# Fitting a nanobody to a helical face of formate dehydrogenase

Methionine, leucine and aromatic side chains share this largely helical site with histidine, arginine and lysine. The chemical problem is to cover the oily surface without crowding it or stranding a polar group away from water. The target is a formate dehydrogenase sequence from Gammaproteobacteria, possibly a single domain, and the binder is a nanobody. All structures and outcomes here are computed, and none has been tested by experiment.

Target sequence: MKVSESSVEHLVKMANQIVANVPAITPEARIENAAAHMKRFWTPVMTAKLKEHASHGAGELSPEAVRAVGLV

Starting nanobody: QVQLQESGGGLVQAGGSLRLSCAASGSILSDNIAGWYRQAPGKEREFVATIDPFGDTDYADSVKGRFTISRDNAKNTVYLQMNSLKPEDTAVYYCAVWNPIAPFGDGDDPYWGQGTQVTVSS

Structure prediction before any mutation:
């Protein structure tokens, strides 16, 4: 409950899962489509948390997920 | 299939309180984002509040400090506690539920309730 790392860890896993599974023909389209999904379906609190985490290092975000987060 | 039913609306004087409920069929709330939206006559539907799967909330500026969203996953129900109501809060209130990781394609749209009327008289 109080450990903030648990929600951020879940957001990282979610972002990686979205990038891995979003339909796309090219890697660039995959990154764009993943970003569009997060813009549409994530709340501002969720996106702000993940962006803040990513600004301190990518951690467990995949390279494509890092790029997608940058477009959110 | 998922169905959402709002309740708790009605007529209330300014300064009063109401609690809206949104009951969902099935056990779908624990992994989903839930939200409340409202639409006044002649206006676009607008965001009121959301609660994410982690319990974090977000609110429109116009309702911050007055409205509180919560959920009870055991009852598969989302609530909106509305305090210090103003005439400009008059609207049909809709609940919505969606999955933040939903499969891409046709199933991505939120589930919506049919709405409950809130009328705040001065």

Residues are numbered sequentially along each chain, not by an antibody scheme. Each step makes substitutions in the baseline, the best nanobody so far, and is judged against it.

## CDR3 and CDR1

Step 1 is Pro100Leu, and its predicted annotation is affinity-reducing. In the baseline, this CDR3 proline rests on the target's Met14 and Met46, while its backbone hydrogen-bonds to the target's His37 and Trp42. The variant has no reliable pose. Proline's ring may hold the backbone in position for those bonds, and the baseline keeps it.

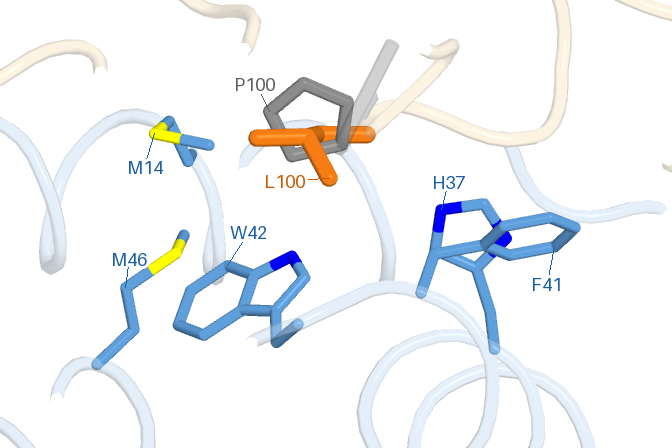
Pro100Leu beside the target's Met14, His37, Trp42 and Met46, with the old side chain gray, the new one orange and target residues blue. The close-ups each come from a single predicted structure, whose polar contacts are dashed; the text counts only contacts that most of the models share.

If Ile33Ala is engineered into CDR1 in step 2, the target is expected to find the nanobody a looser partner. Isoleucine lies against the target's Thr43 and Met46, whereas the alanine variant cannot be placed with confidence. A lone methyl group is probably too small for the space, so isoleucine stays.

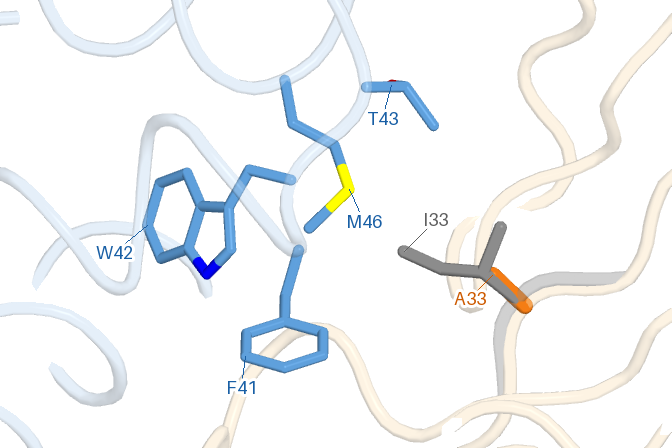
Ile33Ala, overlaid on the baseline pose, near the target's Thr43 and Met46.

In step 3, given Asp108Tyr, predicted binding stays about level. Both side chains meet the target's Phe41 from CDR3, so the ring finds no new partner, and the binder's Phe104 loses touch with the target's His37. The substitution is not adopted.

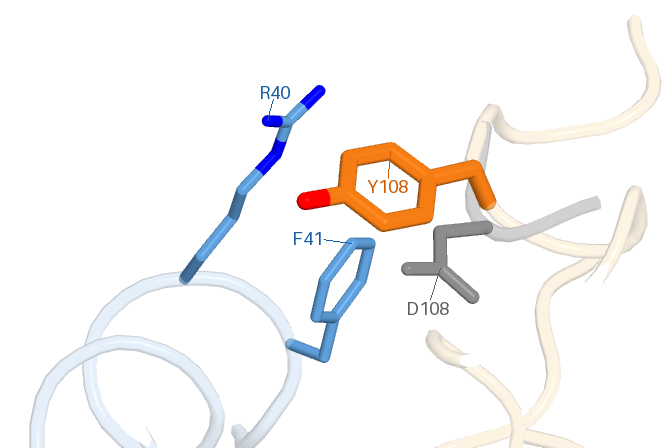
Asp108Tyr near the target's Arg40 and Phe41.

Step 4 combines Ile101Phe and Pro103Ile in CDR3. Of the baseline and this variant, the better predicted binder is the variant, by far. Ile101 meets the target's Met14 and Gln17, whereas Phe101 nestles among its His10, Leu11, Met14, Trp42 and Met46. Pro103 has no lasting contact, but Ile103 reaches the target's Ile18, Asn21, Val22 and His37.

Elsewhere, the binder's Asp58, Pro100 and Phe104 loosen or lose their contacts with the target's Val45, Met14 and His37, respectively. Burying more nonpolar surface plausibly outweighs this, though the credit cannot be divided between the substitutions. Both enter the baseline.

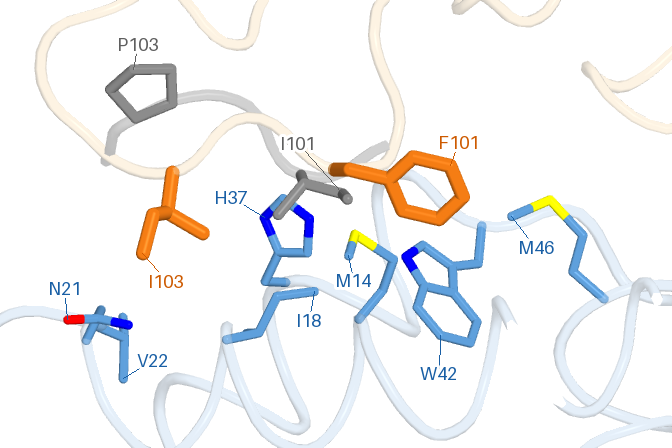
Ile101Phe and Pro103Ile among the target's Met14, Ile18, Asn21, Val22, His37, Trp42 and Met46.

For the Ile33Ala and Asp109Tyr variant of step 5, the computed strength of binding shrinks sharply. The pair shortens the side chain facing the target's Thr43 and Met46 and removes the CDR3 charge that forms a salt bridge with its Arg40. No dependable pose emerges. Alanine is already unfavorable alone, and losing the bridge may compound the damage. Neither is kept.

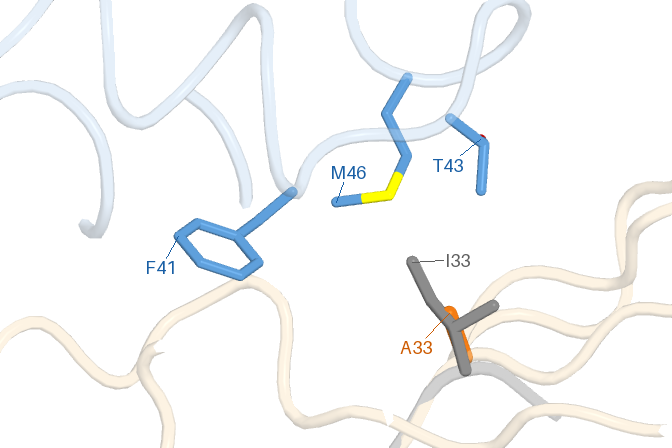
Ile33Ala near the target's Phe41, Thr43 and Met46.

## The CDR2 flank

Step 6 modifies the binder through Thr50His and Phe54Ile, and its predicted affinity falls steeply. Thr50 only grazes the target's Thr43, while Phe54 covers its Ser7, His10 and Leu11. The variant's placement is uncertain. Histidine may be too bulky, or isoleucine a poor replacement for a flat ring, and both are dropped.

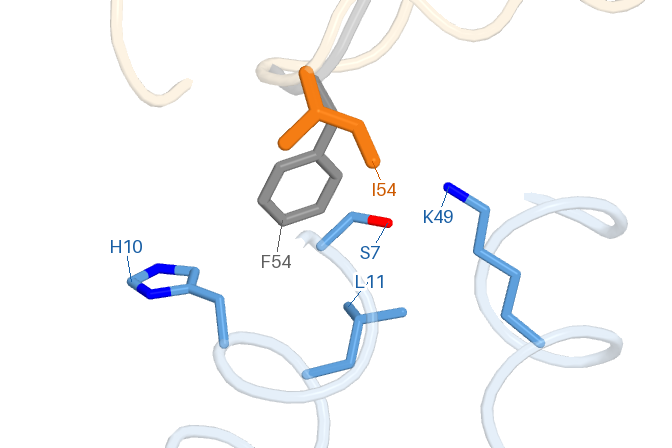
Phe54Ile, superimposed on the baseline pose, beside the target's Ser7, His10 and Leu11.

Step 7 pairs Thr57Glu with Asp58Tyr, and the predicted annotation is strongly affinity-reducing. The binder's Thr57 brushes the target's Val45, and Asp58 brushes Pro44 and Val45. A new charge beside this nonpolar patch could be costly, but without a trustworthy pose the cause stays open. The baseline stands.

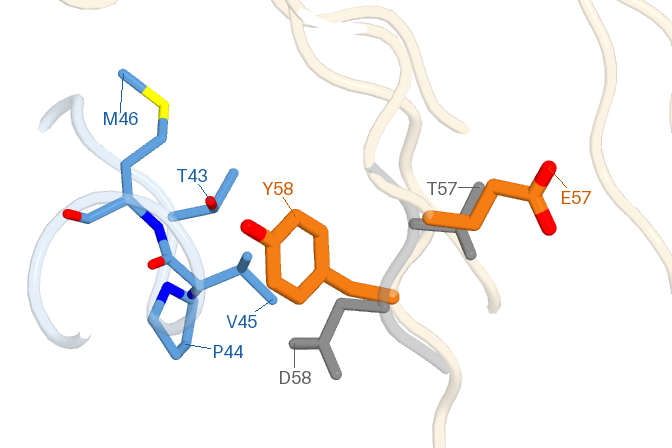
Thr57Glu and Asp58Tyr, overlaid on the baseline pose, near the target's Pro44 and Val45.

## The CDR3 rim and the CDR1 contact

With Phe104Met engineered into CDR3 in step 8, the target is expected to find an essentially unchanged partner. Methionine leans on the target's Pro23 just as phenylalanine does, suggesting that this contact needs no aromatic ring. Phe104 remains.

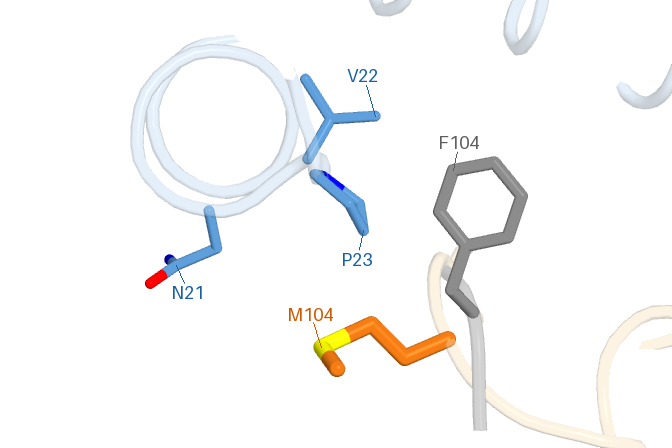
Phe104Met beside the target's Asn21, Val22 and Pro23.

In step 9, given Ile33Val, modelled binding rises. Valine retains the contact with the target's Thr43 but gives up Met46, and the binder's Asp58 settles against the target's Pro44. Taken with the alanine result, this suggests a size optimum: valine keeps a branched shape while perhaps letting the surfaces seat better. Val33 joins the baseline.

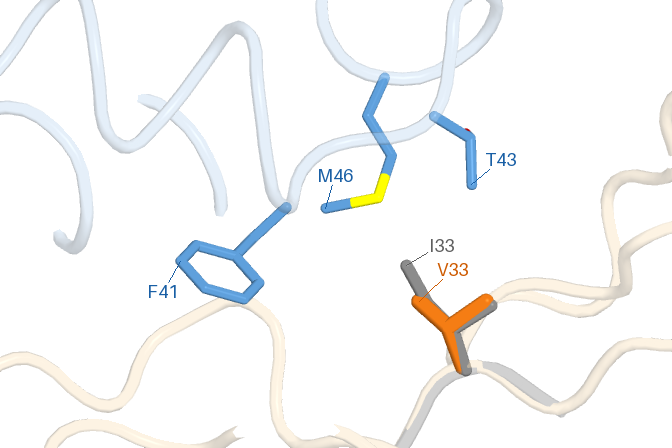
Ile33Val near the target's Thr43 and Met46.

Step 10 tries Phe104Met on the new baseline, and of the two designs, neither is predicted to bind appreciably better. Phenylalanine now touches the target's Asn21, while methionine holds no stable contact. That contact appears to contribute little, and the baseline is unchanged.

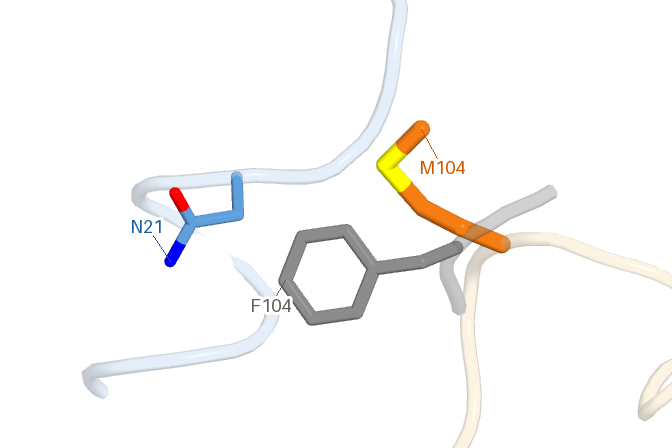
Phe104Met near the target's Asn21.

## Around the target's Pro44 and Val45

For step 11's variant, Pro53Leu with Asp58Tyr in CDR2, the predicted strength of binding grows. Pro53 has no persistent contact, and Leu53 only skims the target's His10 and Met46. Tyr58 spans the target's Pro44 and Val45, where aspartate meets only Pro44. A ring should suit these nonpolar residues better than a carboxylate, although either substitution could drive the gain. Both are carried forward. Since Tyr58 is accommodated here, step 7's loss may reflect Glu57 or the different baseline.

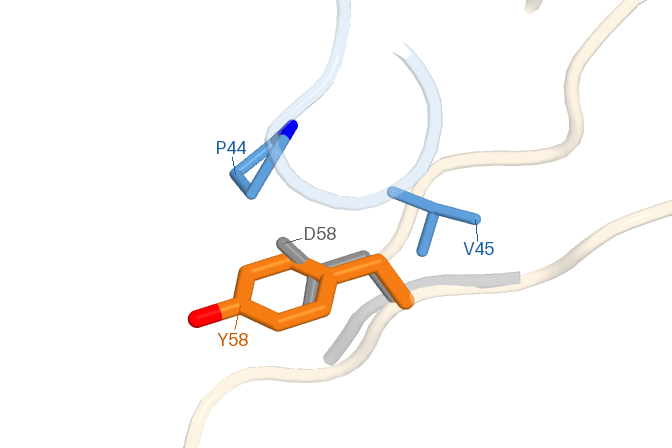
Asp58Tyr against the target's Pro44 and Val45.

Step 12 modifies the binder through Tyr58Lys and Asp109Tyr, and its computed affinity falls. Lysine does not sustain tyrosine's hold on the target's Pro44 and Val45. Tyr109 exchanges the salt bridge to the target's Arg40 for glancing contact with Arg40 and Phe41. Either loss could be responsible, and neither substitution is retained.

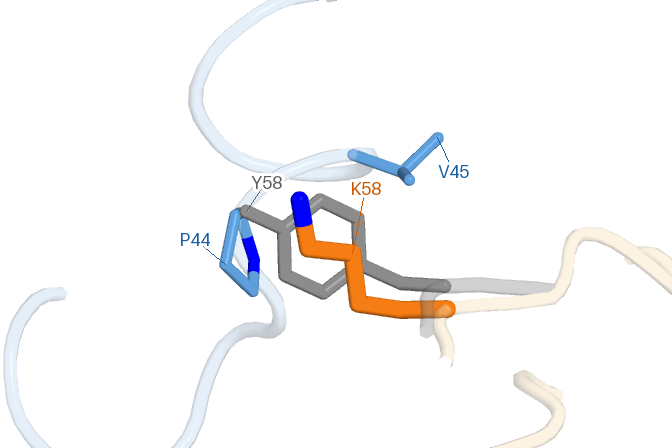
Tyr58Lys near the target's Pro44 and Val45.

## Around the target's Leu11 and Met46

Step 13 is Pro100Asp with Phe101Ser, and the predicted annotation is severely affinity-reducing. These polar residues replace the proline that bonds to the target's His37 and Trp42 and the ring lodged among its Leu11, Met14 and Met46. No credible pose results. The pair probably leaves an oily pocket empty and puts a charge beside it, so it is set aside.

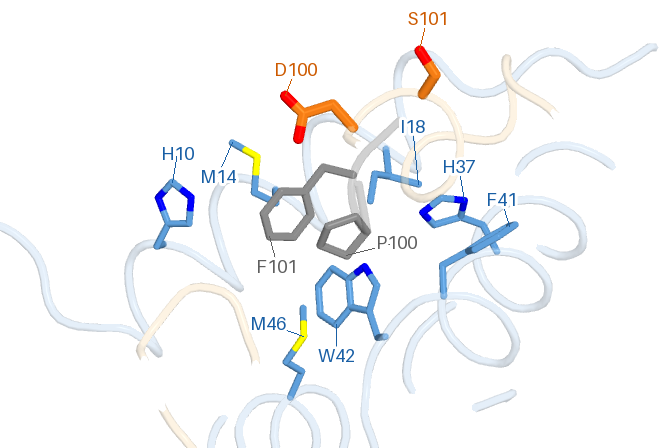
Pro100Asp and Phe101Ser, laid over the baseline pose, among the target's Met14, His37, Trp42 and Met46.

If Thr50Ile and Asp52Glu are engineered into CDR2 in step 14, the target is expected to find a much looser partner. Thr50 lightly touches the target's Thr43, and Asp52 sits against its Met46. Both replacements are larger, so crowding is plausible, but the pose is too uncertain to show it. The baseline holds.

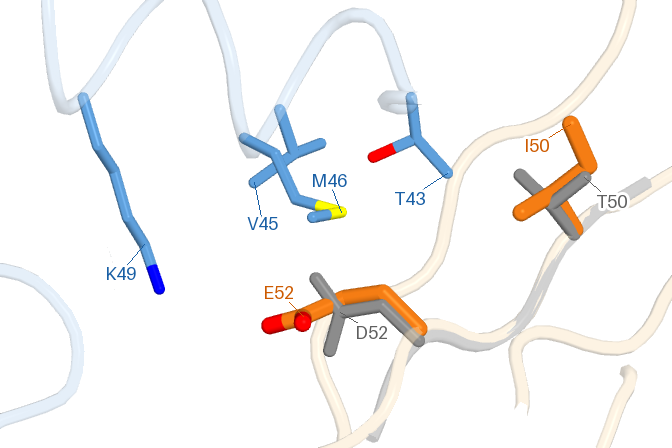
Thr50Ile and Asp52Glu, superimposed on the baseline pose, near the target's Thr43 and Met46.

In step 15, given Phe54Tyr and Pro100Gly, predicted binding drops heavily, with no well-defined pose. Tyrosine adds a hydroxyl to the ring covering the target's Ser7, His10 and Leu11. Glycine frees the backbone that bonds to the target's His37 and Trp42. Losing proline's rigidity would fit step 1, though tyrosine's share is unknown. Both are discarded.

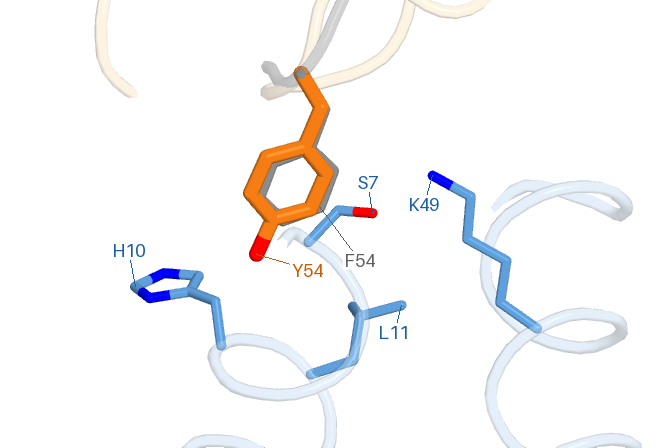
Phe54Tyr, overlaid on the baseline pose, beside the target's Ser7, His10 and Leu11.

Step 16 combines Phe54Leu and Phe104Ser. Of the two designs, the baseline is the far better predicted binder. The variant lacks the rings that meet the target's Ser7, His10 and Leu11 on one side and Asn21 on the other, and it has no convincing pose. Because position 104 tolerates methionine, suspicion leans toward Leu54, but serine is a more drastic change. Both phenylalanines stay.

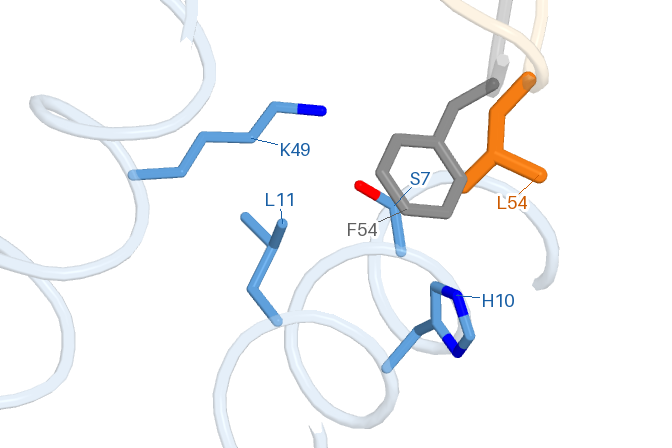
Phe54Leu near the target's Ser7, His10 and Leu11.

For the Thr50Arg and Leu53Arg variant of step 17, the expected strength of binding shrinks greatly. The baseline residues make only faint contact, Thr50 with the target's Thr43 and Leu53 with its His10 and Met46. The variant cannot be positioned reliably, perhaps because long cationic side chains find neither room nor an acidic partner there. It is not adopted.

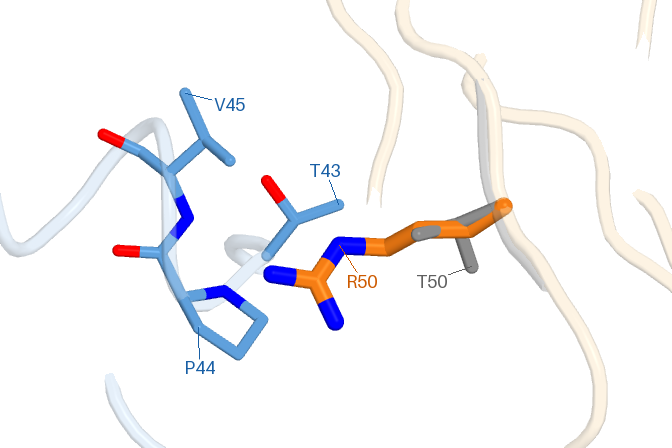
Thr50Arg, laid over the baseline pose, near the target's Thr43, Pro44 and Val45.

Step 18 modifies the binder through Phe101Tyr alone, and its predicted affinity falls sharply. Tyrosine keeps the target's Met14 and picks up Gln17, but abandons His10, Leu11, Trp42 and Met46. The binder's Leu53 and Pro100 gain packing on the target's Met46 and Met14, respectively, while Ile103 loses the target's Val22. The pocket apparently cannot accommodate a hydroxyl, which needs both space and a hydrogen-bond partner. Phe101 stays.

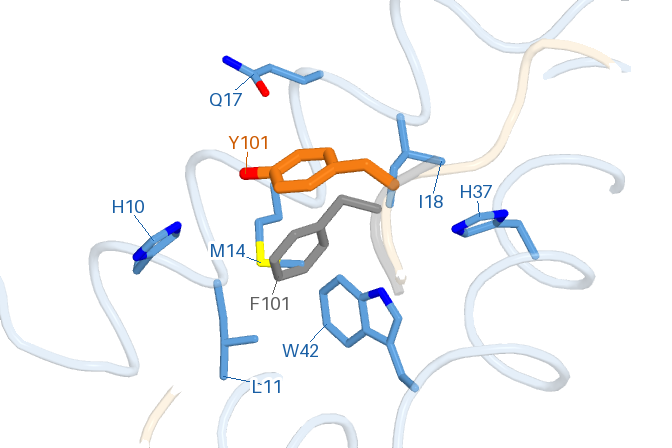
Phe101Tyr among the target's His10, Leu11, Met14, Gln17 and Trp42.

## The whole interface

The best design overall is the baseline from step 11, carrying Ile33Val, Pro53Leu, Asp58Tyr, Ile101Phe and Pro103Ile. It is predicted to bind far better than the starting nanobody, with a confidently modelled interface.

Final nanobody: QVQLQESGGGLVQAGGSLRLSCAASGSILSDNVAGWYRQAPGKEREFVATIDLFGDTYYADSVKGRFTISRDNAKNTVYLQMNSLKPEDTAVYYCAVWNPFAIFGDGDDPYWGQGTQVTVSS

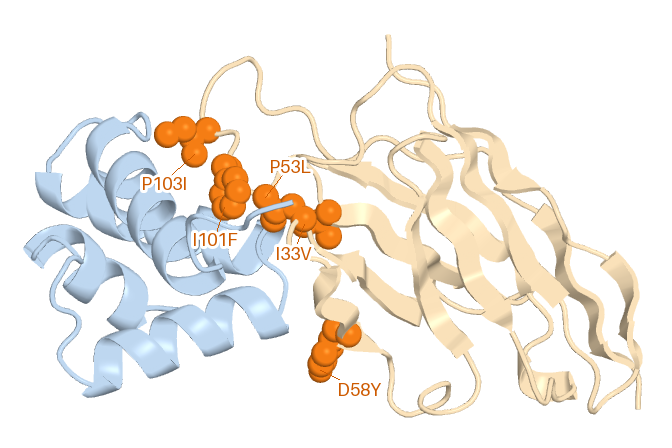
The final complex, with the target pale blue, the binder pale orange and side chains that differ from the start as orange spheres.

The predictions favor a nonpolar center on CDR3: phenylalanine at 101 in the target's pocket around Met14 and Trp42, proline at 100 presenting its backbone for hydrogen bonds, and isoleucine at 103 against the target's Ile18 and Val22. In CDR1, they prefer valine at 33 to isoleucine or alanine.

In CDR2, the favored design has Phe54 over the target's Leu11 and Tyr58 over its Pro44 and Val45, though both positions are tested only in paired substitutions. Acidic binder residues Asp56 and Asp109 pair with the target's Lys49 and Arg40. The binder's Trp98 packs against the target's Phe41 and hydrogen-bonds to its backbone. Trp98 and Asp56 are never varied, so their importance is inferred from structure alone.

Binder positions 104 and 108 allow some latitude. The predictions argue against a hydroxyl on the ring at 101 or replacing Pro100 and, more tentatively, against enlarging Thr50, replacing Phe54 or giving up the salt bridge at 109.